Redesigning an antibody Fv against a bacterial cytoplasmic protein

The target, a bacterial cytoplasmic protein: MWIGCLEIELYLPGINSLKEKRVILKSIKSKLRAKYNVGVAEIGDNDKWQRAVLGIVGISNDRREINSQLDQILNWLDKEREFDILDYEVKFY

The starting antibody, numbered sequentially along each chain: VH: DVQLVESGGGLVQPGGSLRLSCTVSGITIRYRVFTWVRQAPGKGLEYIGYIFGGDNPYYADSVKGRFTISKDTSKNTVYLQMNSLRAEDTAVYYCARYRRYYSELSLWGQGTLVTVSS VL: DIQMTQSPSTLSASVGDRVTITCQSSQNIYDNKYLSWYQQKPGKAPKLLIYWAKILQSGVPSRFSGSGSGTEFTLTISSLQPDDFATYYCAGAYDDNPITFGQGTKLEIK

Structure prediction before any mutation:
């Protein structure tokens, strides 16, 4: 059994409040859970309106399947116009 | 294994220019933050700046206006363009992986020496 | 712009000694998230020891520990080994600002 974790830092330049940030993040988390078999949580920068850190976790018998899935998620996030990817890291357990 | 390899250091005259390269292997530089740190002989570490998304949000005051950080994702390489060099820019220049979530420099290259002298 | 001040600048000690290096920041380090410690040996690049003030990097011996909060942080080596004689740097950040290094502490054989 493999657990893969993707840690992603996002920049949201077009928002002006924590309320706007929460709406965008709620939408992202909902879409990720609907499209992928993953858990999603905001793990950092909760009090900053233009920054967010997401933790995304998946499970599989196959490490390559998790790696491919996390890669698809990263590419999907990159296509969004409301934020930029600042940094990311992938870990396996 | 992830490796960072700096190159392009050498001897240059005051007022000259030099471009350093940091070639990264084992990971892609796209969507990841890399930084430059320098160390003058016998001195401590000095943060130069970093780049993300093709923009350079921060430079140390000592180099602002003279140094430019850029990257080429197709070559998996980060650059430091140094212009209007001064004797006090003499240092070993390190490339490092900056993990912003942890506020840490987790991986370092071996460094490349830049000497600014007549 | 955060300032990081280390003390002492130089520390002499013997193998087996317990040593403590202090790092003072000019502003609070929020939740300790922006404080890290590095070891550097002559002619080599720095090596990350501790991040988030107290979390050991993978592969770092358990004799190293970090503590502190707010504006004052410490690195402790519980029983010095020959491999531990080096220069040590703290690095900190305030909010979204980039990392600032302390001036360094040279740990020498007594």
């Amino acid at each position: 059994m493999w657990i893969g974790c993707l840690e992603i830092e996002l920049y949201l330049p077009g928002i002006n409040s924590l309320k706007e940030k929460r709406v965008i993040l709620k939408s992202i988390k909902s879409k990720l859970r609907a499209k992928y078999n993953v858990g999603v949580a905001e793990i950092g920068d909760n009090d900053k309106w233009q920054r967010a850190v997401l933790g995304i976790v998946g499970i599989s018998n196959d490490r390559r399947e998790i790696n491919s899935q996390l890669d698809q998620i990263l590419n999907w996030l990159d296509k969004e116009r409301e934020f930029d990817i600042l940094d990311y890291e992938v870990k396996f357990y | 294994d992830v490796q960072l390899v700096e190159s392009g250091g050498g001897l240059v005259q005051p007022g000259g220019s030099l471009r350093l390269s940091c070639t990264v292997s084992g990971i892609t530089i796209r969507y990841r933050v890399f930084t430059w740190v320098r160390q003058a002989p016998g001195k401590g570490l000095e943060y130069i700046g970093y780049i993300f998304g093709g923009d350079n949000p921060y430079y140390a005051d000592s180099v602002k206006g003279r140094f430019t950080i850029s990257k080429d994702t197709s070559k998996n390489t980060v650059y430091l363009q140094m212009n209007s060099l001064r004797a006090e820019d003499t240092a070993v220049y390190y490339c490092a992986r900056y993990r912003r979530y942890y506020s840490e420099l987790s991986l370092w290259g071996q460094g490349t020496l830049v000497t600014v002298s007549s | 712009d955060i300032q990081m001040t280390q003390s002492p600048s130089t520390l002499s000690a013997s193998v087996g000694d317990r040593v403590t290096i202090t790092c003072q920041s000019s502003q609070n380090i929020y939740d300790n998230k922006y404080l890290s410690w590095y070891q550097q040996k002559p002619g080599k690049a720095p090596k990350l020891l501790i991040y988030w003030a107290k979390i050991l990097q993978s592969g770092v011996p358990s004799r190293f520990s970090g503590s502190g909060s707010g504006t004052e942080f410490t690195l402790t080596i519980s029983s010095l080994q020959p491999d531990d004689f080096a220069t040590y740097y703290c690095a900190g950040a305030y909010d979204d600002n980039p990392i600032t290094f302390g001036q360094g502490t040279k740990l020498e054989i007594k």

All structures and binding outcomes here are computed predictions rather than measurements.

1. What's your call on heavy Arg97 to Asn with heavy Arg99 to Asn: keep, cut, or indifferent? Cut; predicted binding worsens sharply. In CDR-H3, Arg97 forms salt bridges with target Asp87 and Glu89, and Arg99 with target Glu7. Short, neutral asparagines cannot pair with these acids in the same way, which may be why no reliable pose emerges.

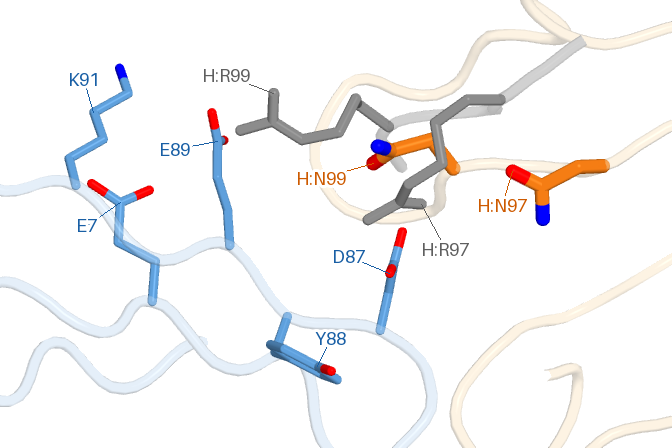
Heavy Arg97 to Asn and Arg99 to Asn near target Glu7, Asp87 and Glu89, with old side chains gray, new ones orange and target residues blue. Only one of the repeated predictions is pictured each time, with dashes for its possible hydrogen bonds; some don't hold up in repeat predictions, and the text doesn't count them.

2. Could heavy Tyr31 to Gly give the binder a tighter hold? No, the predicted hold stays similar, and the parent sequence stands. This CDR-H1 tyrosine lies against target Leu74, Asp78, Ile85 and Tyr88 and hydrogen-bonds to Asp78, while glycine only grazes the surface. The contacts don't explain why the loss costs so little.

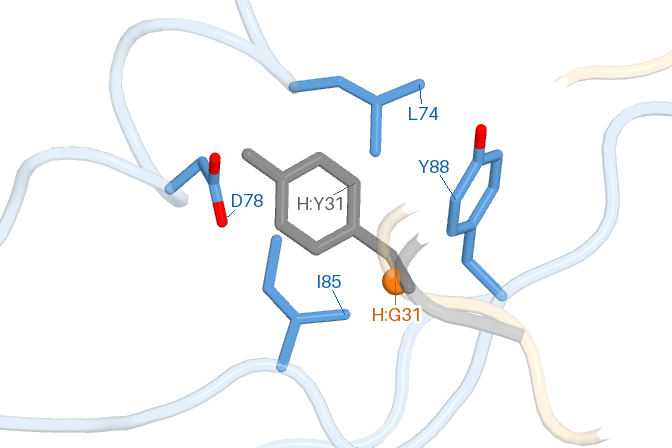
Heavy Tyr31 to Gly beside target Leu74, Asp78, Ile85 and Tyr88.

3. Would I regret ordering heavy Arg32 to Asn with heavy Tyr98 to Asn? Probably; predicted binding gets much worse, and the placement becomes uncertain. Arg32, in CDR-H1, rests on target Tyr88 and hydrogen-bonds to it, whereas Tyr98 only brushes target Asp87. Losing arginine's reach is the likelier cause, though the pair cannot prove it.

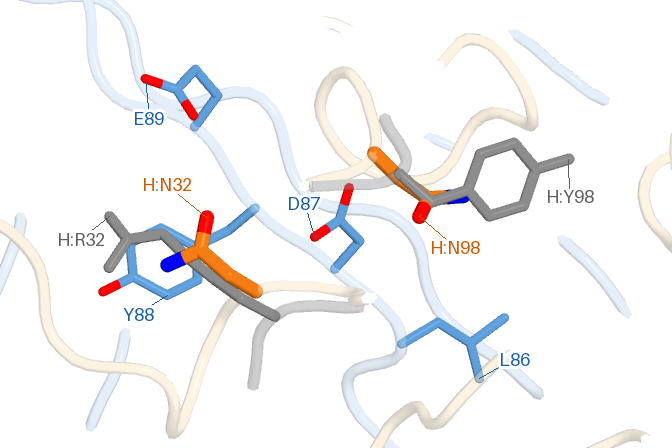
Heavy Arg32 to Asn and Tyr98 to Asn, overlaid on the parent pose near target Asp87 and Tyr88.

4. Quick check on heavy Arg99 to Ser with heavy Arg100 to Gly: gain, loss, or wash? A large predicted loss, with no dependable pose. The salt bridges to target Glu7 and Glu9 both go, and glycine may also loosen CDR-H3. Either mutation could be responsible.

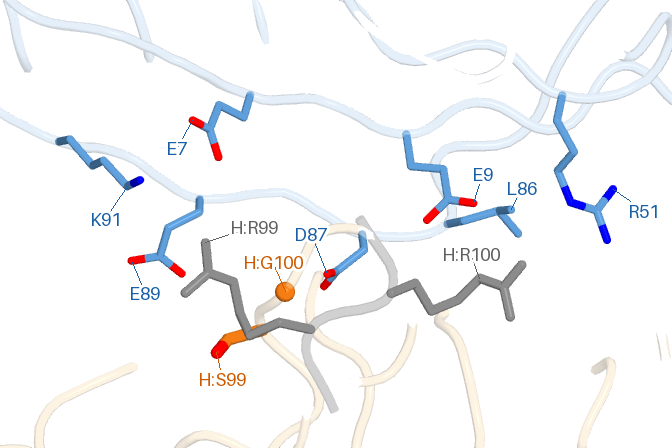
Heavy Arg99 to Ser and Arg100 to Gly, overlaid on the parent pose near target Glu7, Glu9 and Arg51.

5. Keep, cut, or indifferent on heavy Arg100 to Leu? Keep; predicted binding improves, and this becomes the parent sequence. Arginine pairs with target Glu9 but sits close to the positive target Arg51. Leucine instead nestles against target Glu9, Leu86 and Asp87, and its backbone hydrogen-bonds to Asp87. Elsewhere, heavy Gly53 gains a backbone bond with target Leu86, while heavy Arg99 stops packing against target Glu89. Better packing and relief from repulsion seem to outweigh the salt bridge.

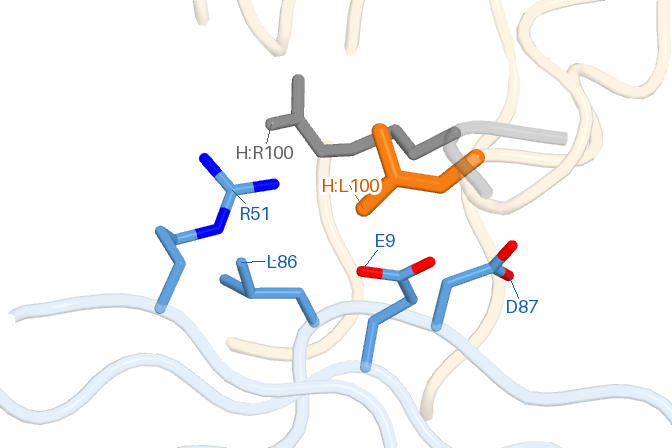
Heavy Arg100 to Leu among target Glu9, Arg51, Leu86 and Asp87.

6. Might heavy Arg30 to Leu tighten the hold? No, the modelled hold is about the same, so arginine stays. Its salt bridge from CDR-H1 to target Asp78 gives way to a faint touch on target Tyr88. Heavy Tyr31 also leaves target Leu74, and the Gly53 backbone bond disappears. Why these losses matter so little is unclear.

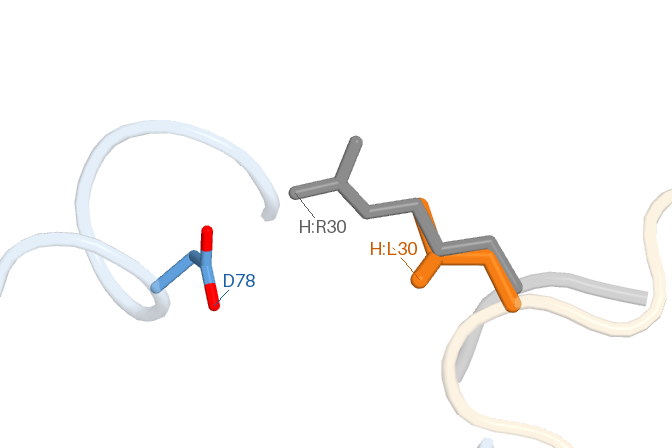
Heavy Arg30 to Leu beside target Asp78.

7. Is heavy Gly53 to Ala with heavy Tyr101 to Arg an order I'd regret? Probably; predicted binding falls steeply, leaving no trustworthy pose. Gly53, in CDR-H2, bonds backbone to backbone with target Leu86, where even a methyl group might crowd. Tyr101, in CDR-H3, covers target Glu7, Ile43 and Val53, a partly hydrophobic patch that may suit a ring better than a charge.

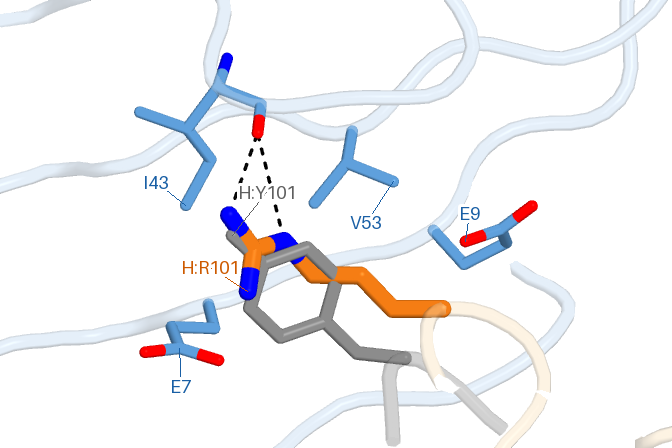
Heavy Tyr101 to Arg near target Glu7, Glu9, Ile43 and Val53.

8. Gain, loss, or wash for heavy Leu100 to Val with light Tyr30 to Phe? A large predicted loss, and the pose is unresolved. Valine is shorter and branches nearer the backbone, so it may miss leucine's fit against target Glu9, Leu86 and Asp87. Light Tyr30, in CDR-L1, scarcely meets target Asp47, but losing its hydroxyl could contribute.

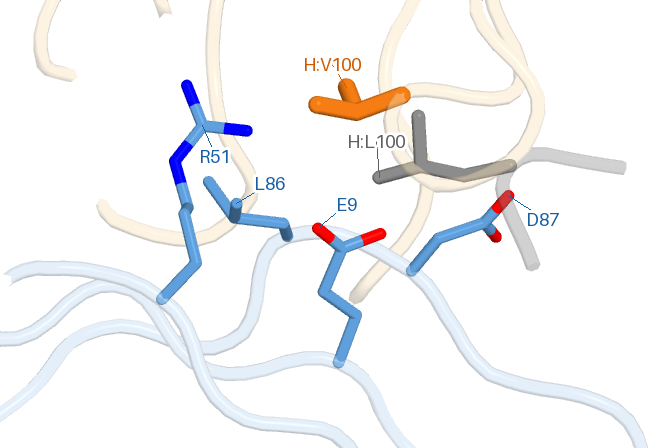
Heavy Leu100 to Val near target Glu9, Leu86 and Asp87.

9. What's the call on heavy Gly53 to Phe? Cut; predicted binding is far worse, with no settled placement. This mutation comes alone, so the position itself matters. A bulky ring probably prevents the close backbone approach to target Leu86, or disturbs a loop shape that glycine allows.

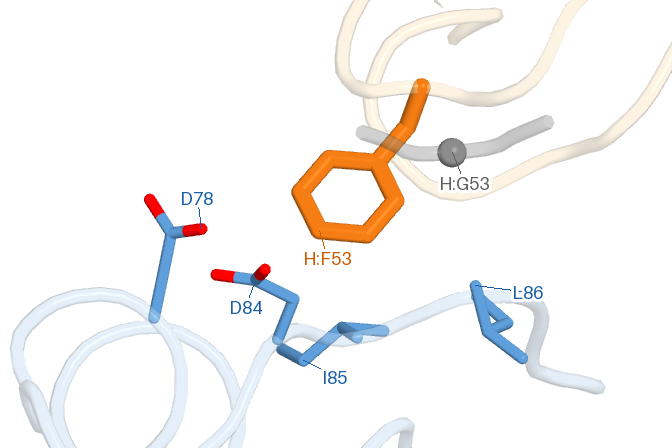
Heavy Gly53 to Phe near target Asp84, Ile85 and Leu86.

10. Could heavy Gly53 to Asp with heavy Tyr101 to Asp hold the target more tightly? No, the predicted hold is much looser and the pose doubtful. Gly53 again acquires a side chain, while Tyr101 trades its ring for an acid beside target Glu7 and Glu9. Crowding, repulsion and lost packing are all plausible.

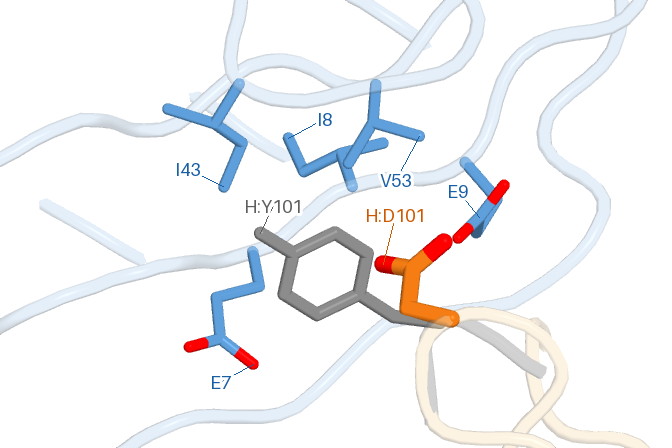
Heavy Tyr101 to Asp, overlaid on the parent pose near target Glu7, Glu9, Ile43 and Val53.

11. Would I regret heavy Val33 to Ser with heavy Phe52 to Leu? No, predicted binding improves, and both enter the parent sequence. In CDR-H1, serine keeps valine's packing and backbone bond with target Asp87. In CDR-H2, leucine lies against target Leu86 as phenylalanine does. A hydroxyl may suit the neighboring acid, and leucine may fit more snugly, but the unchanged contacts single out neither.

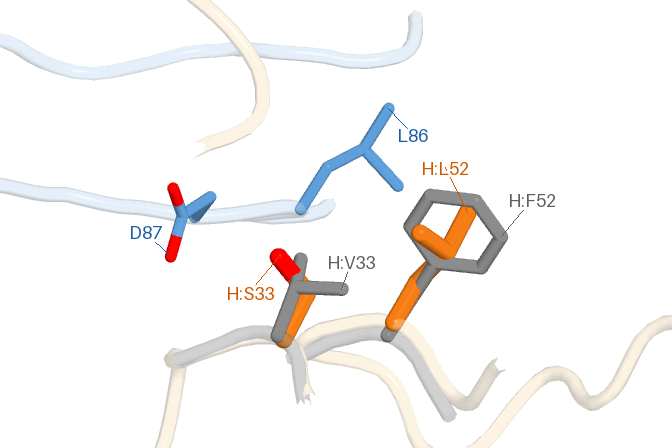
Heavy Val33 to Ser and Phe52 to Leu beside target Leu86 and Asp87.

12. How about heavy Tyr102 to Phe: gain, loss, or wash? A large predicted loss, with no convincing pose. This CDR-H3 tyrosine leans on target Glu7 and hydrogen-bonds to both Glu7 and target Lys91. Phenylalanine lacks only the hydroxyl, which suggests those bonds are important anchors.

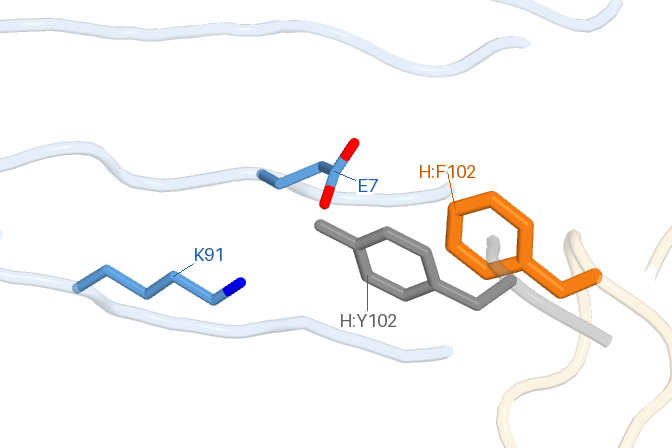
Heavy Tyr102 to Phe beside target Glu7 and Lys91.

13. Do we keep heavy Arg97 to Gln with heavy Tyr98 to His, cut it, or shrug? Cut; predicted binding worsens greatly. Glutamine makes no lasting contact, giving up the salt bridges to target Asp87 and Glu89 and a bond to the target Tyr88 backbone. Histidine, like tyrosine, just skims Asp87. The binder shifts: heavy Ser33 loses Asp87, heavy Arg32 pairs with it instead, and light Tyr30 engages target Asp47. The missing charge is the likelier cause, though it is not isolated.

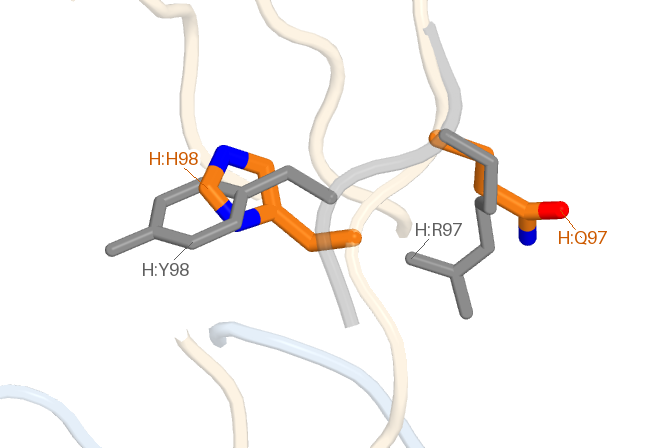
Heavy Arg97 to Gln and Tyr98 to His, with the parent overlaid on the new pose and no target residue near enough to draw.

14. Can heavy Arg32 to Gln tighten the hold? No, the computed hold is far looser, with no firm pose. Glutamine can hydrogen-bond, but it is shorter and uncharged, and apparently cannot reproduce arginine's packing and bonding with target Tyr88.

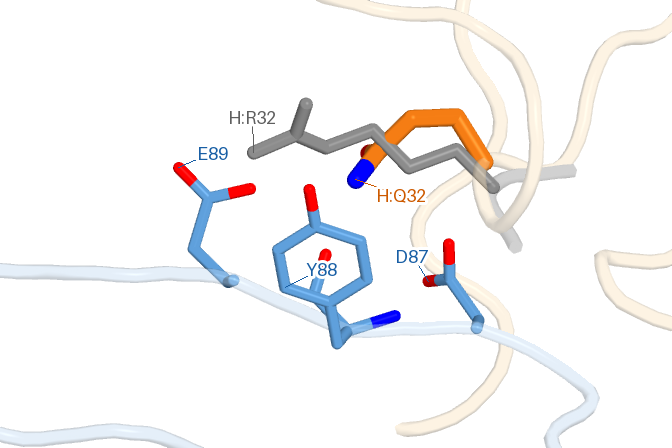
Heavy Arg32 to Gln, overlaid on the parent pose near target Asp87, Tyr88 and Glu89.

15. Any regrets in ordering heavy Gly54 to Asn with light Asp31 to Asn? No, predicted binding improves, and the parent sequence takes both. In CDR-H2, Asn54 preserves glycine's backbone bond with target Ile85, adds a hydrogen bond to target Asp84, and packs against Asp84 and Leu86. In CDR-L1, Asn31 lightly meets target Asp45, where aspartate has no stable contact. The added contacts and the removal of an acid near an acidic loop could each help.

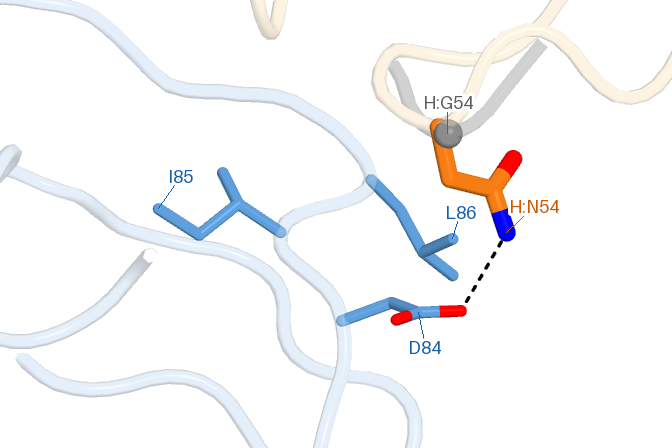
Heavy Gly54 to Asn beside target Asp84, Ile85 and Leu86.

16. Quick check on heavy Arg32 to Phe: gain, loss, or wash? A large predicted loss. Phenylalanine still lies against target Tyr88 but forfeits the hydrogen bonds to its side chain and backbone, and a new salt bridge from heavy Arg99 to target Glu89 does not compensate. Taken with the asparagine and glutamine variants, this suggests the position needs reach, hydrogen bonding and perhaps charge together.

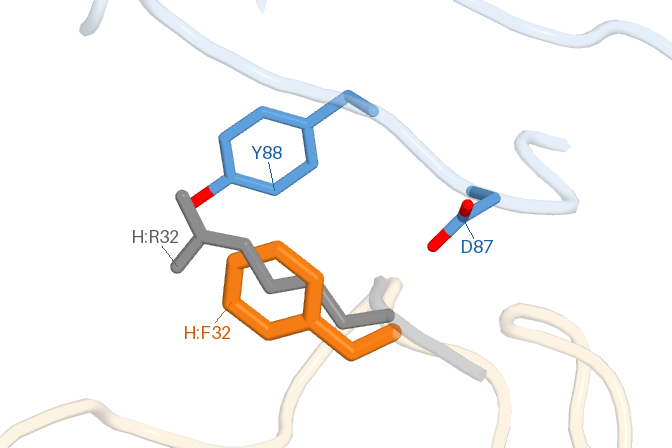
Heavy Arg32 to Phe beside target Asp87 and Tyr88.

The best design is variant 15, predicted to bind far better than the start and with a confidently modelled interface. It carries heavy Val33 to Ser, Phe52 to Leu, Gly54 to Asn and Arg100 to Leu, plus light Asp31 to Asn: VH: DVQLVESGGGLVQPGGSLRLSCTVSGITIRYRSFTWVRQAPGKGLEYIGYILGNDNPYYADSVKGRFTISKDTSKNTVYLQMNSLRAEDTAVYYCARYRLYYSELSLWGQGTLVTVSS VL: DIQMTQSPSTLSASVGDRVTITCQSSQNIYNNKYLSWYQQKPGKAPKLLIYWAKILQSGVPSRFSGSGSGTEFTLTISSLQPDDFATYYCAGAYDDNPITFGQGTKLEIK

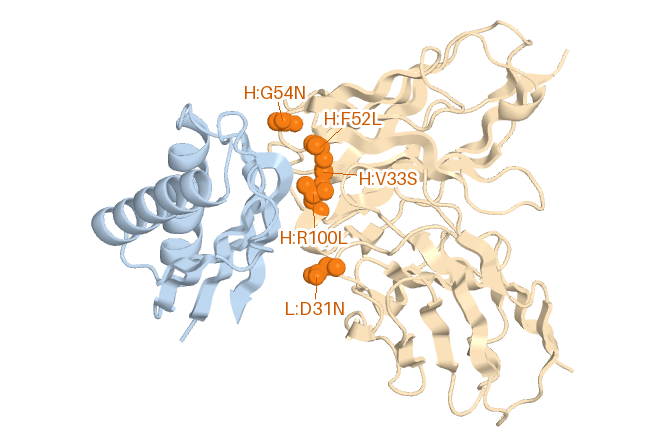
The final complex, with the target pale blue, the binder pale orange and side chains changed from the start as orange spheres.

So what does this target want? The predictions favor a binder that follows its strand from Asp84 to Glu89. On the heavy chain, that means Arg32 against target Tyr88, glycine at 53 for a close backbone approach, and leucine at 100 rather than a positive charge near target Arg51. The hydroxyl of heavy Tyr102 is favored between target Glu7 and Lys91.

Paired mutations lend less direct support to heavy Arg97 at target Asp87 and Glu89, a ring at heavy 101 over target Ile43 and Val53, and leucine at heavy 52. The same goes for small polar residues at heavy 33 and 54 and a neutral one at light 31. Heavy 30 and 31 appear tolerant despite their contacts.

The predictions argue against bulk at heavy 53, against dropping the hydroxyl at heavy 102, and against neutral replacements for heavy Arg32 and probably Arg97.